Design review of a minibinder against MGME1

The binder covers a surface of human MGME1 (UniProt Q9BQP7) made of two neighbouring patches. One is a helix with exposed phenylalanine and leucine side chains among polar and basic ones. The other is a proline-rich loop that carries another phenylalanine and runs into a short helix. The 88-residue binder meets this surface with its second and third helices.

Target sequence: VPQNWFPIFNPERSDKPNASDPSVPLKIPLQRNVIPSVTRVLQQTMTKQQVFLLERWKQRMILELGEDGFKEYTSNVFLQGKRFHEALESILSPQETLKERDENLLKSGYIESVQHILKDVSGVRALESAVQHETLNYIGLLDCVAEYQGKLCVIDWKTSEKPKPFIQSTFDNPLQVVAYMGAMNHDTNYSFQVQCGLIVVAYKDGSPAHPHFMDAELCSQYWTKWLLRLEEYTEKKKNQ

Starting binder sequence: SPERLEEIIRKLEEAVKLFEEGKIEEALDILWEVLEELLELIEETGDPELYEIMLRVMDALDLIDYGRPEEAIRILEEAIRRLEELIE

Structure prediction before any mutation:
Amino acid sequence: VPQNWFPIFNPERSDKPNASDPSVPLKIPLQRNVIPSVTRVLQQTMTKQQVFLLERWKQRMILELGEDGFKEYTSNVFLQGKRFHEALESILSPQETLKERDENLLKSGYIESVQHILKDVSGVRALESAVQHETLNYIGLLDCVAEYQGKLCVIDWKTSEKPKPFIQSTFDNPLQVVAYMGAMNHDTNYSFQVQCGLIVVAYKDGSPAHPHFMDAELCSQYWTKWLLRLEEYTEKKKNQ
Amino acid sequence: SPERLEEIIRKLEEAVKLFEEGKIEEALDILWEVLEELLELIEETGDPELYEIMLRVMDALDLIDYGRPEEAIRILEEAIRRLEELIE
């Protein structure tokens, strides 16, 4: 049980569309600051189980590929993920034209993988937009806020080389989503709130992506776990 | 500690039952708990048999994600038998 409870939702805000809402998605710039990012908090508070799984995977990959091959592999995975996110921002943005380079960015198995999800996404309100929780002192960069099947969601796009049909296999992804949600709901740069989350796991071979919808109750459960991780991070920094 | 091994066995038996009932996500929650408990016990005891059992539970988790639950169940049942042998 976290010692510093804070609500994930803001009852003074609506998740309903407003006729005066801007037609261009929000893109709040990420500012230089001294407070930690969501991903840094999660990386610095990995459980013993998570550390074990990561190290075992790393050692098996190094055994298979060699150290140089492993570095090349991980660099390529990172680049593919970056290009995937850039492609999605381009697809979801109301830009007038696509350049030839942008068309090559859109031609990937990962983009094919999410096509059936994108058909259900509408009403994009934010893309690659910074969030800050001034009370709990953390910052993040969310991928997307949009309606999915009629529910306004914080959407997080992920790539994976192995199937993730169950949310239990997505490790800290739900914590990342709710951390962004909680920050956005209390960030003065935003005038609305979001109560649902969506993790979309895309596959390199174009296989249908797996969506993991998180309703408000599930978000609240993961929010409690996020608060514990943030508390652990804070304690570690005090004792360094 | 026989009591901690008995609890792990009980959790694995519950997970197998949930898999057979098609309650996959509940069973997965239990398996992740089992992995955490096994890792703690391995750290305390250094028992190589517990480490091998943990690896089999990890194999079962992968099989579930790949849509092969019947194979996962058989691996979990073997893990239960191996744990029972450690108790007697």

All structures and effects on binding described here are computed, not measured. Each mutant is compared with the parent sequence, meaning the best design so far, and every edit is to the binder.

1. The edit M58→I replaces a helix 3 methionine that rests against target F52 and L53. With this mutant, binding is expected to stay level with the parent sequence. I58 reaches the same residues, suggesting that a branched hydrophobic side chain can do the same job. The edit is not kept.

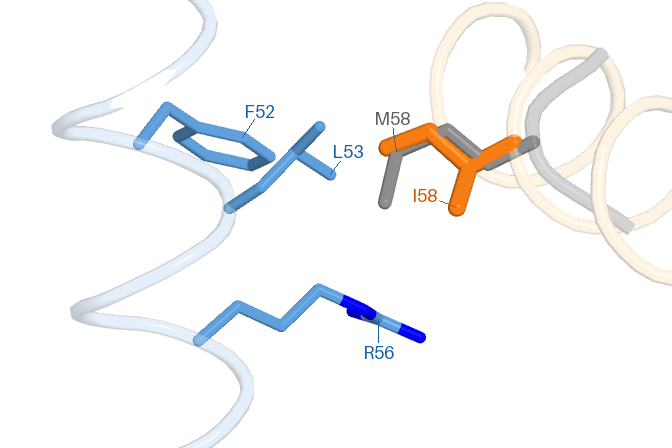
M58→I beside target F52, L53 and R56, with the old side chain in gray, the new one in orange and target residues in blue. Each close-up shows one of several predicted models, with close polar atoms joined by dashes; a bond that most other predictions lack is treated as absent in the text.

2. E52→D alters a residue with no lasting target contact, and M54→L one that touches target F52. After these edits, the binder is predicted to bind as before. L54 still meets F52, probably offering a similar nonpolar surface. Neither edit is kept.

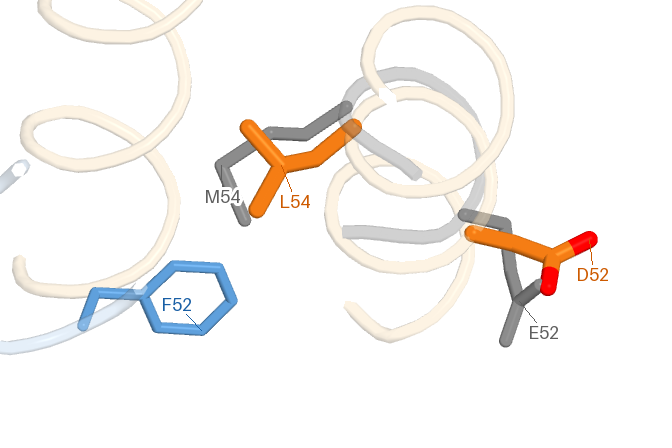
E52→D and M54→L, shown with target F52.

3. M54→L is paired with D65→E. Binder M54 touches target F52, while D65 lies against target P165 and hydrogen-bonds to S169. The predicted effect is a looser hold, and both edits are dropped. L54 keeps its contact and E65 still bonds to S169, but E65 leaves P165 and binder D29 loses its hydrogen bond to target Q168. Since mutant 2 tolerates L54, the longer acid is the likelier cause.

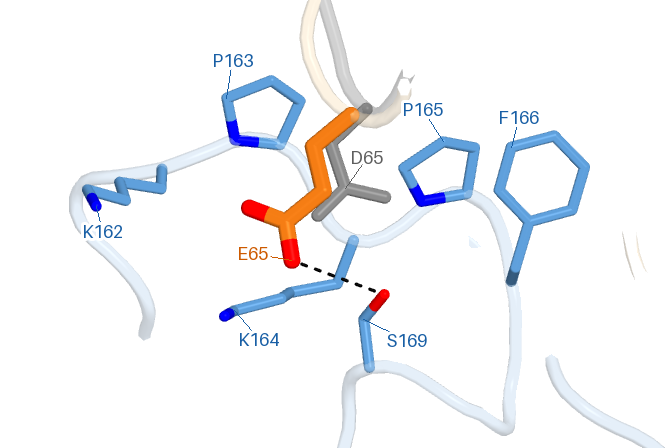
D65→E, shown with target K162 through F166 and S169.

4. L35→M changes a helix 2 leucine that only grazes target Q49, and M58→V shortens the side chain facing target F52 and L53. Binding is expected to increase over the parent sequence, and both edits carry forward. M35 lies against Q49 and L53, while V58 retains only L53. Binder E36 also gains Q49, and L55 gains F52. The flexible methionine may fill room left by the smaller valine, though neither edit is tested alone.

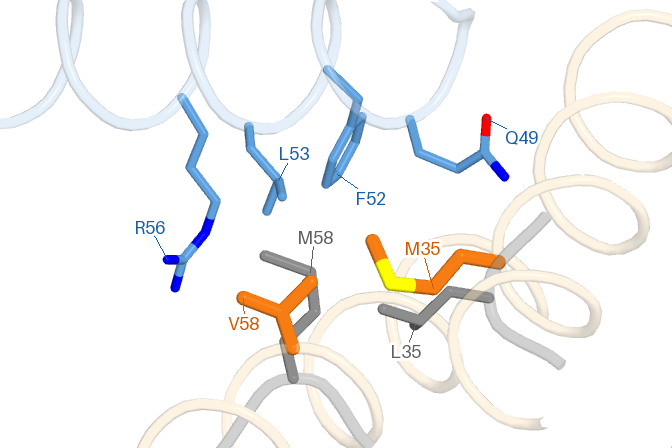
L35→M and M58→V, shown with target Q49, F52, L53 and R56.

5. M35→S replaces the methionine against target Q49 and L53, and E40→W a helix 2 glutamate that brushes target K48. After these edits, the binder is predicted to bind more loosely. W40 leans on K48 and binder D59 gains a salt bridge to target R56, but S35 scarcely reaches Q49 and binder I64 loses target F166. Lost nonpolar bulk at 35 is a plausible cause, although the tryptophan may contribute. Both edits are dropped.

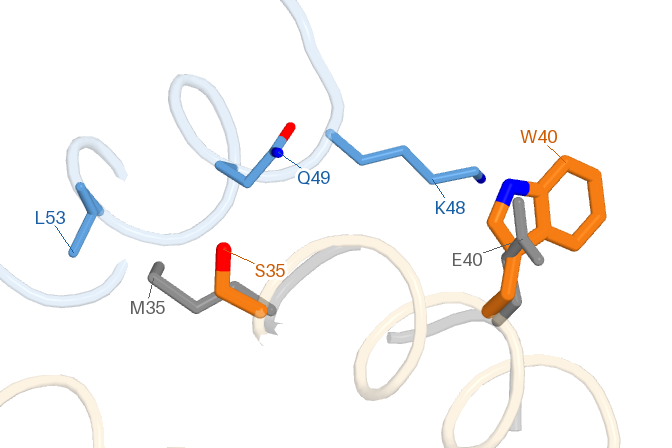
M35→S and E40→W, shown with target K48, Q49 and L53.

6. M54→L alone changes a methionine that touches target F52. The modelled hold is neither tighter nor looser. L54 preserves the contact, while binder L55 slips off F52. Leucine appears to be an even trade here, and the parent sequence stands.

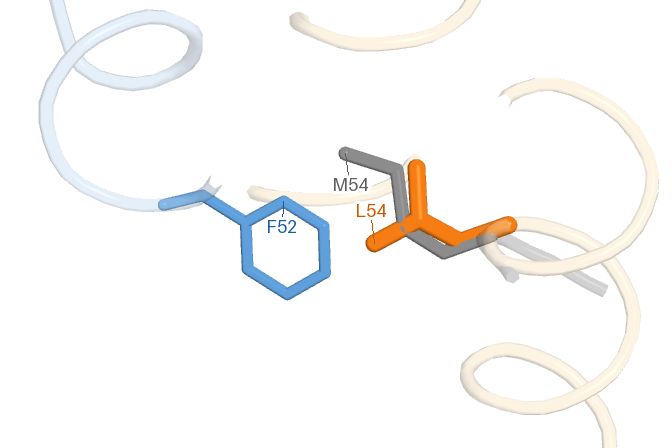
M54→L, shown with target F52.

7. L39→I, M54→I and L55→I change side chains surrounding target F52. L39, on helix 2, also touches target K48 and Q49, and L55, on helix 3, touches R56. Binding is expected to match that of the parent sequence. I39 and I54 keep their contacts, I55 loses F52, and binder E40 gains a salt bridge to K48. The gain and loss may cancel, and the edits are not kept.

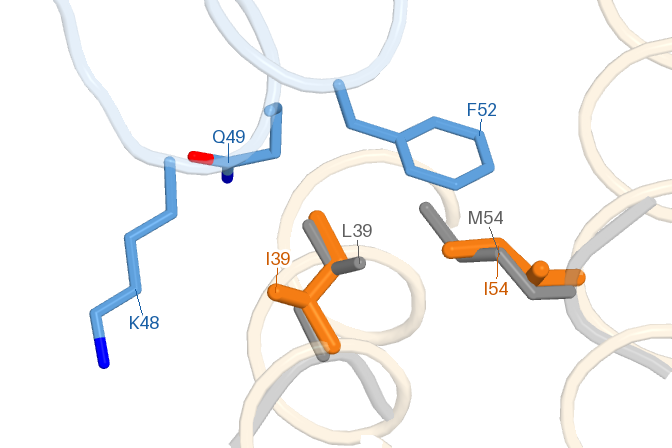
L39→I and M54→I, shown with target K48, Q49 and F52.

8. L39→I, M54→L and L55→I alter the same group, which touches target K48, Q49, F52 and R56. After these edits, the binder is predicted to bind tighter, and all are carried forward. Each new side chain retains its predecessor's contacts, including F52, and binder E40 settles against K48. Only position 54 differs from mutant 7, so leucine is favored over isoleucine in this setting. Because M54→L alone is neutral, the gain probably comes from how these shapes fit together around the ring.

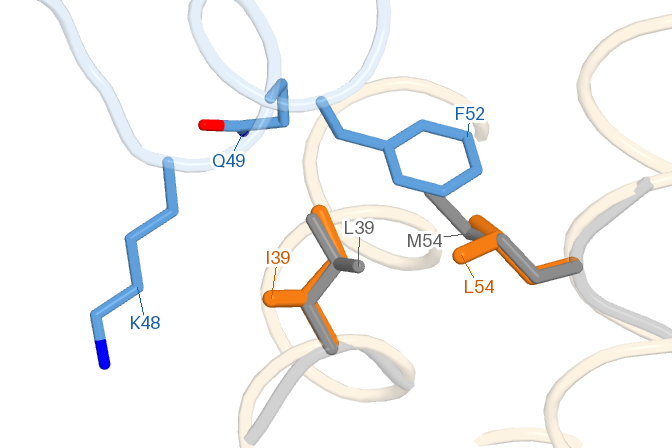
L39→I and M54→L, shown with target K48, Q49 and F52.

9. I24→M and D29→E sit on helix 2, where I24 touches target F166 and D29 hydrogen-bonds to target Q168. The predicted hold is unchanged. Both replacements keep these roles, while binder E25 gains F166 and I55 loses target F52. These positions seem to accept longer side chains without profiting from them. Neither edit is kept.

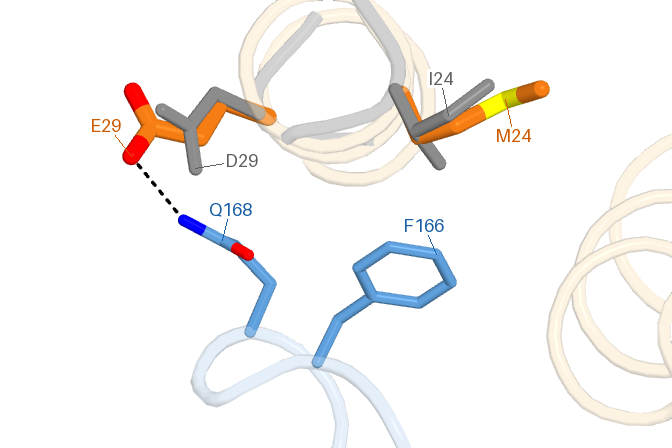
I24→M and D29→E, shown with target F166 and Q168.

10. I39→Y changes the residue against target K48, Q49 and F52, and V58→D the one against L53. Binding is expected to fall far below that of the parent sequence, and both edits are dropped. The new residues reach the same partners, but binder W32 loses L53 and Q49, including a backbone hydrogen bond to the latter. A new salt bridge from binder D65 to target K162 does not compensate. Burying a charge against leucine is probably costly, and the bulky tyrosine may push the surfaces apart; their effects cannot be separated.

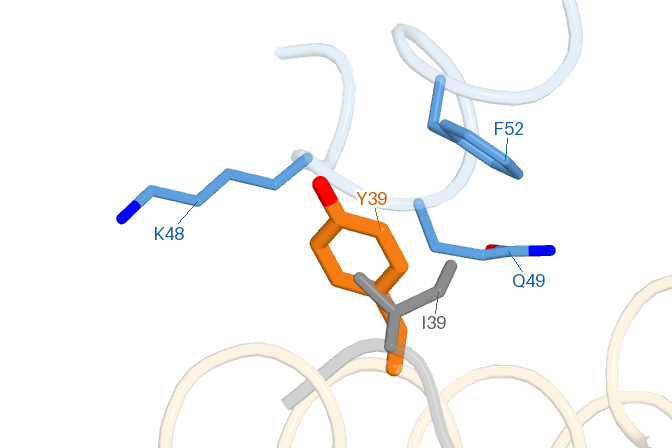
I39→Y, shown with target K48, Q49 and F52.

11. I24→M alone replaces the isoleucine on target F166. After the edit, the binder is predicted to bind as before. M24 stays on the ring and binder E25 joins it, so either hydrophobic residue seems adequate at 24. The parent sequence stands.

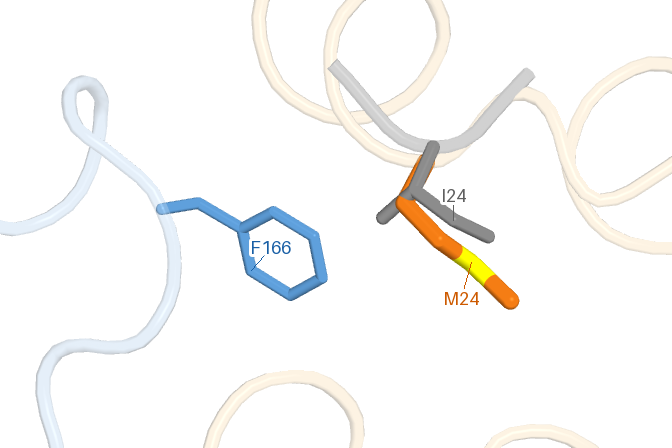
I24→M, shown with target F166.

12. D29→E alone lengthens the acid that hydrogen-bonds to target Q168. The computed hold is neither tighter nor looser. E29 keeps the bond, and binder E25 gains contact with target F166. The flexible glutamine can probably meet either acid. The edit is not kept.

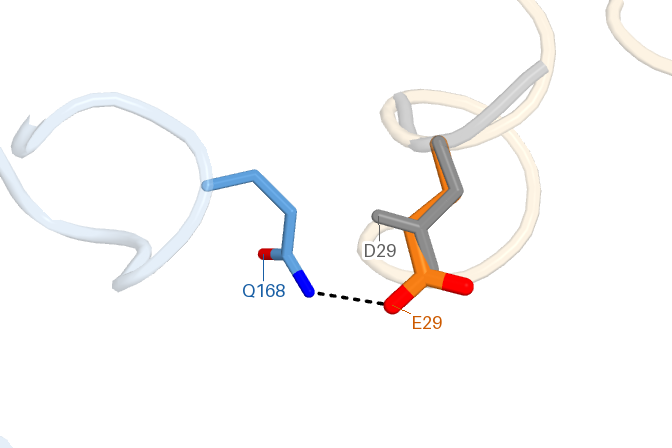
D29→E, shown with target Q168.

13. D29→E comes with L61→W and Y66→E, both on helix 3. D29 bonds to target Q168, L61 has no persistent target contact, and Y66 rests on target P163. Binding is expected to increase slightly over the parent sequence, and all the edits carry forward. E29 keeps its bond, W61 lies against Q168 and hydrogen-bonds to target S169, and E66 only skims P163. Binder W32 also gains target Q50. Tryptophan's reach and ring NH plausibly explain the gain, but its contribution is not isolated.

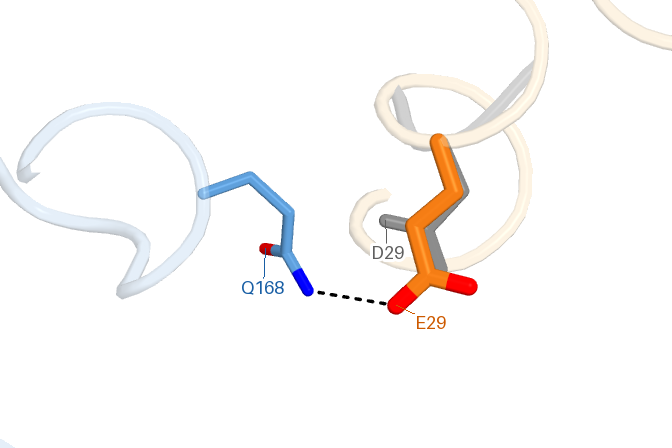
D29→E beside target Q168.

14. E29→D, L54→I and V58→I change residues that contact target Q168, F52 and L53, respectively. After these edits, the binder is predicted to bind much as before. Those contacts persist, and I58 gains F52 as binder I55 loses it, perhaps an even exchange. The edits are not kept.

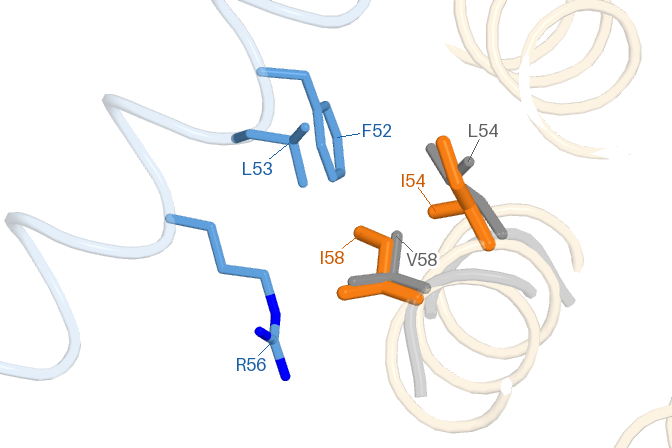
L54→I and V58→I, shown with target F52, L53 and R56.

The best design is mutant 13, which carries D29→E, L35→M, L39→I, M54→L, L55→I, M58→V, L61→W and Y66→E. Its interface is modelled with confidence, and it is predicted to bind far better than the starting design.

Final binder sequence: SPERLEEIIRKLEEAVKLFEEGKIEEALEILWEVMEELIELIEETGDPELYEILIRVVDAWDLIDEGRPEEAIRILEEAIRRLEELIE

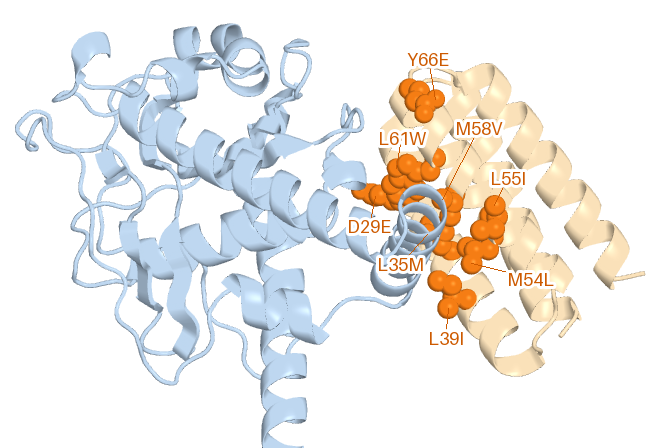
The final complex, with the target in pale blue, the binder in pale orange and side chains that differ from the start as orange spheres.

Against the target's helix, the predictions favor a closely fitted nonpolar cover. Binder I39, Y51, L54 and I55 surround target F52, while W32, M35 and V58 cover L53. W32 also spans the two patches, touching target Q49 and F171. At the edge, binder E40 and E43 complement the charge of target K48. Hydrophobic swaps here are best judged in combination, since one that is neutral alone can matter beside new neighbours.

On the other patch, the predictions favor hydrophobic residues at binder positions 24, 28 and 64 against target F166, either acid at 29 for Q168, and aspartate at 65 for P165 and S169. Tryptophan at 61 may add a little. They disfavor serine at 35 with tryptophan at 40, probably glutamate at 65, and above all tyrosine at 39 with aspartate at 58, which brings bulk and charge into the nonpolar centre of the interface.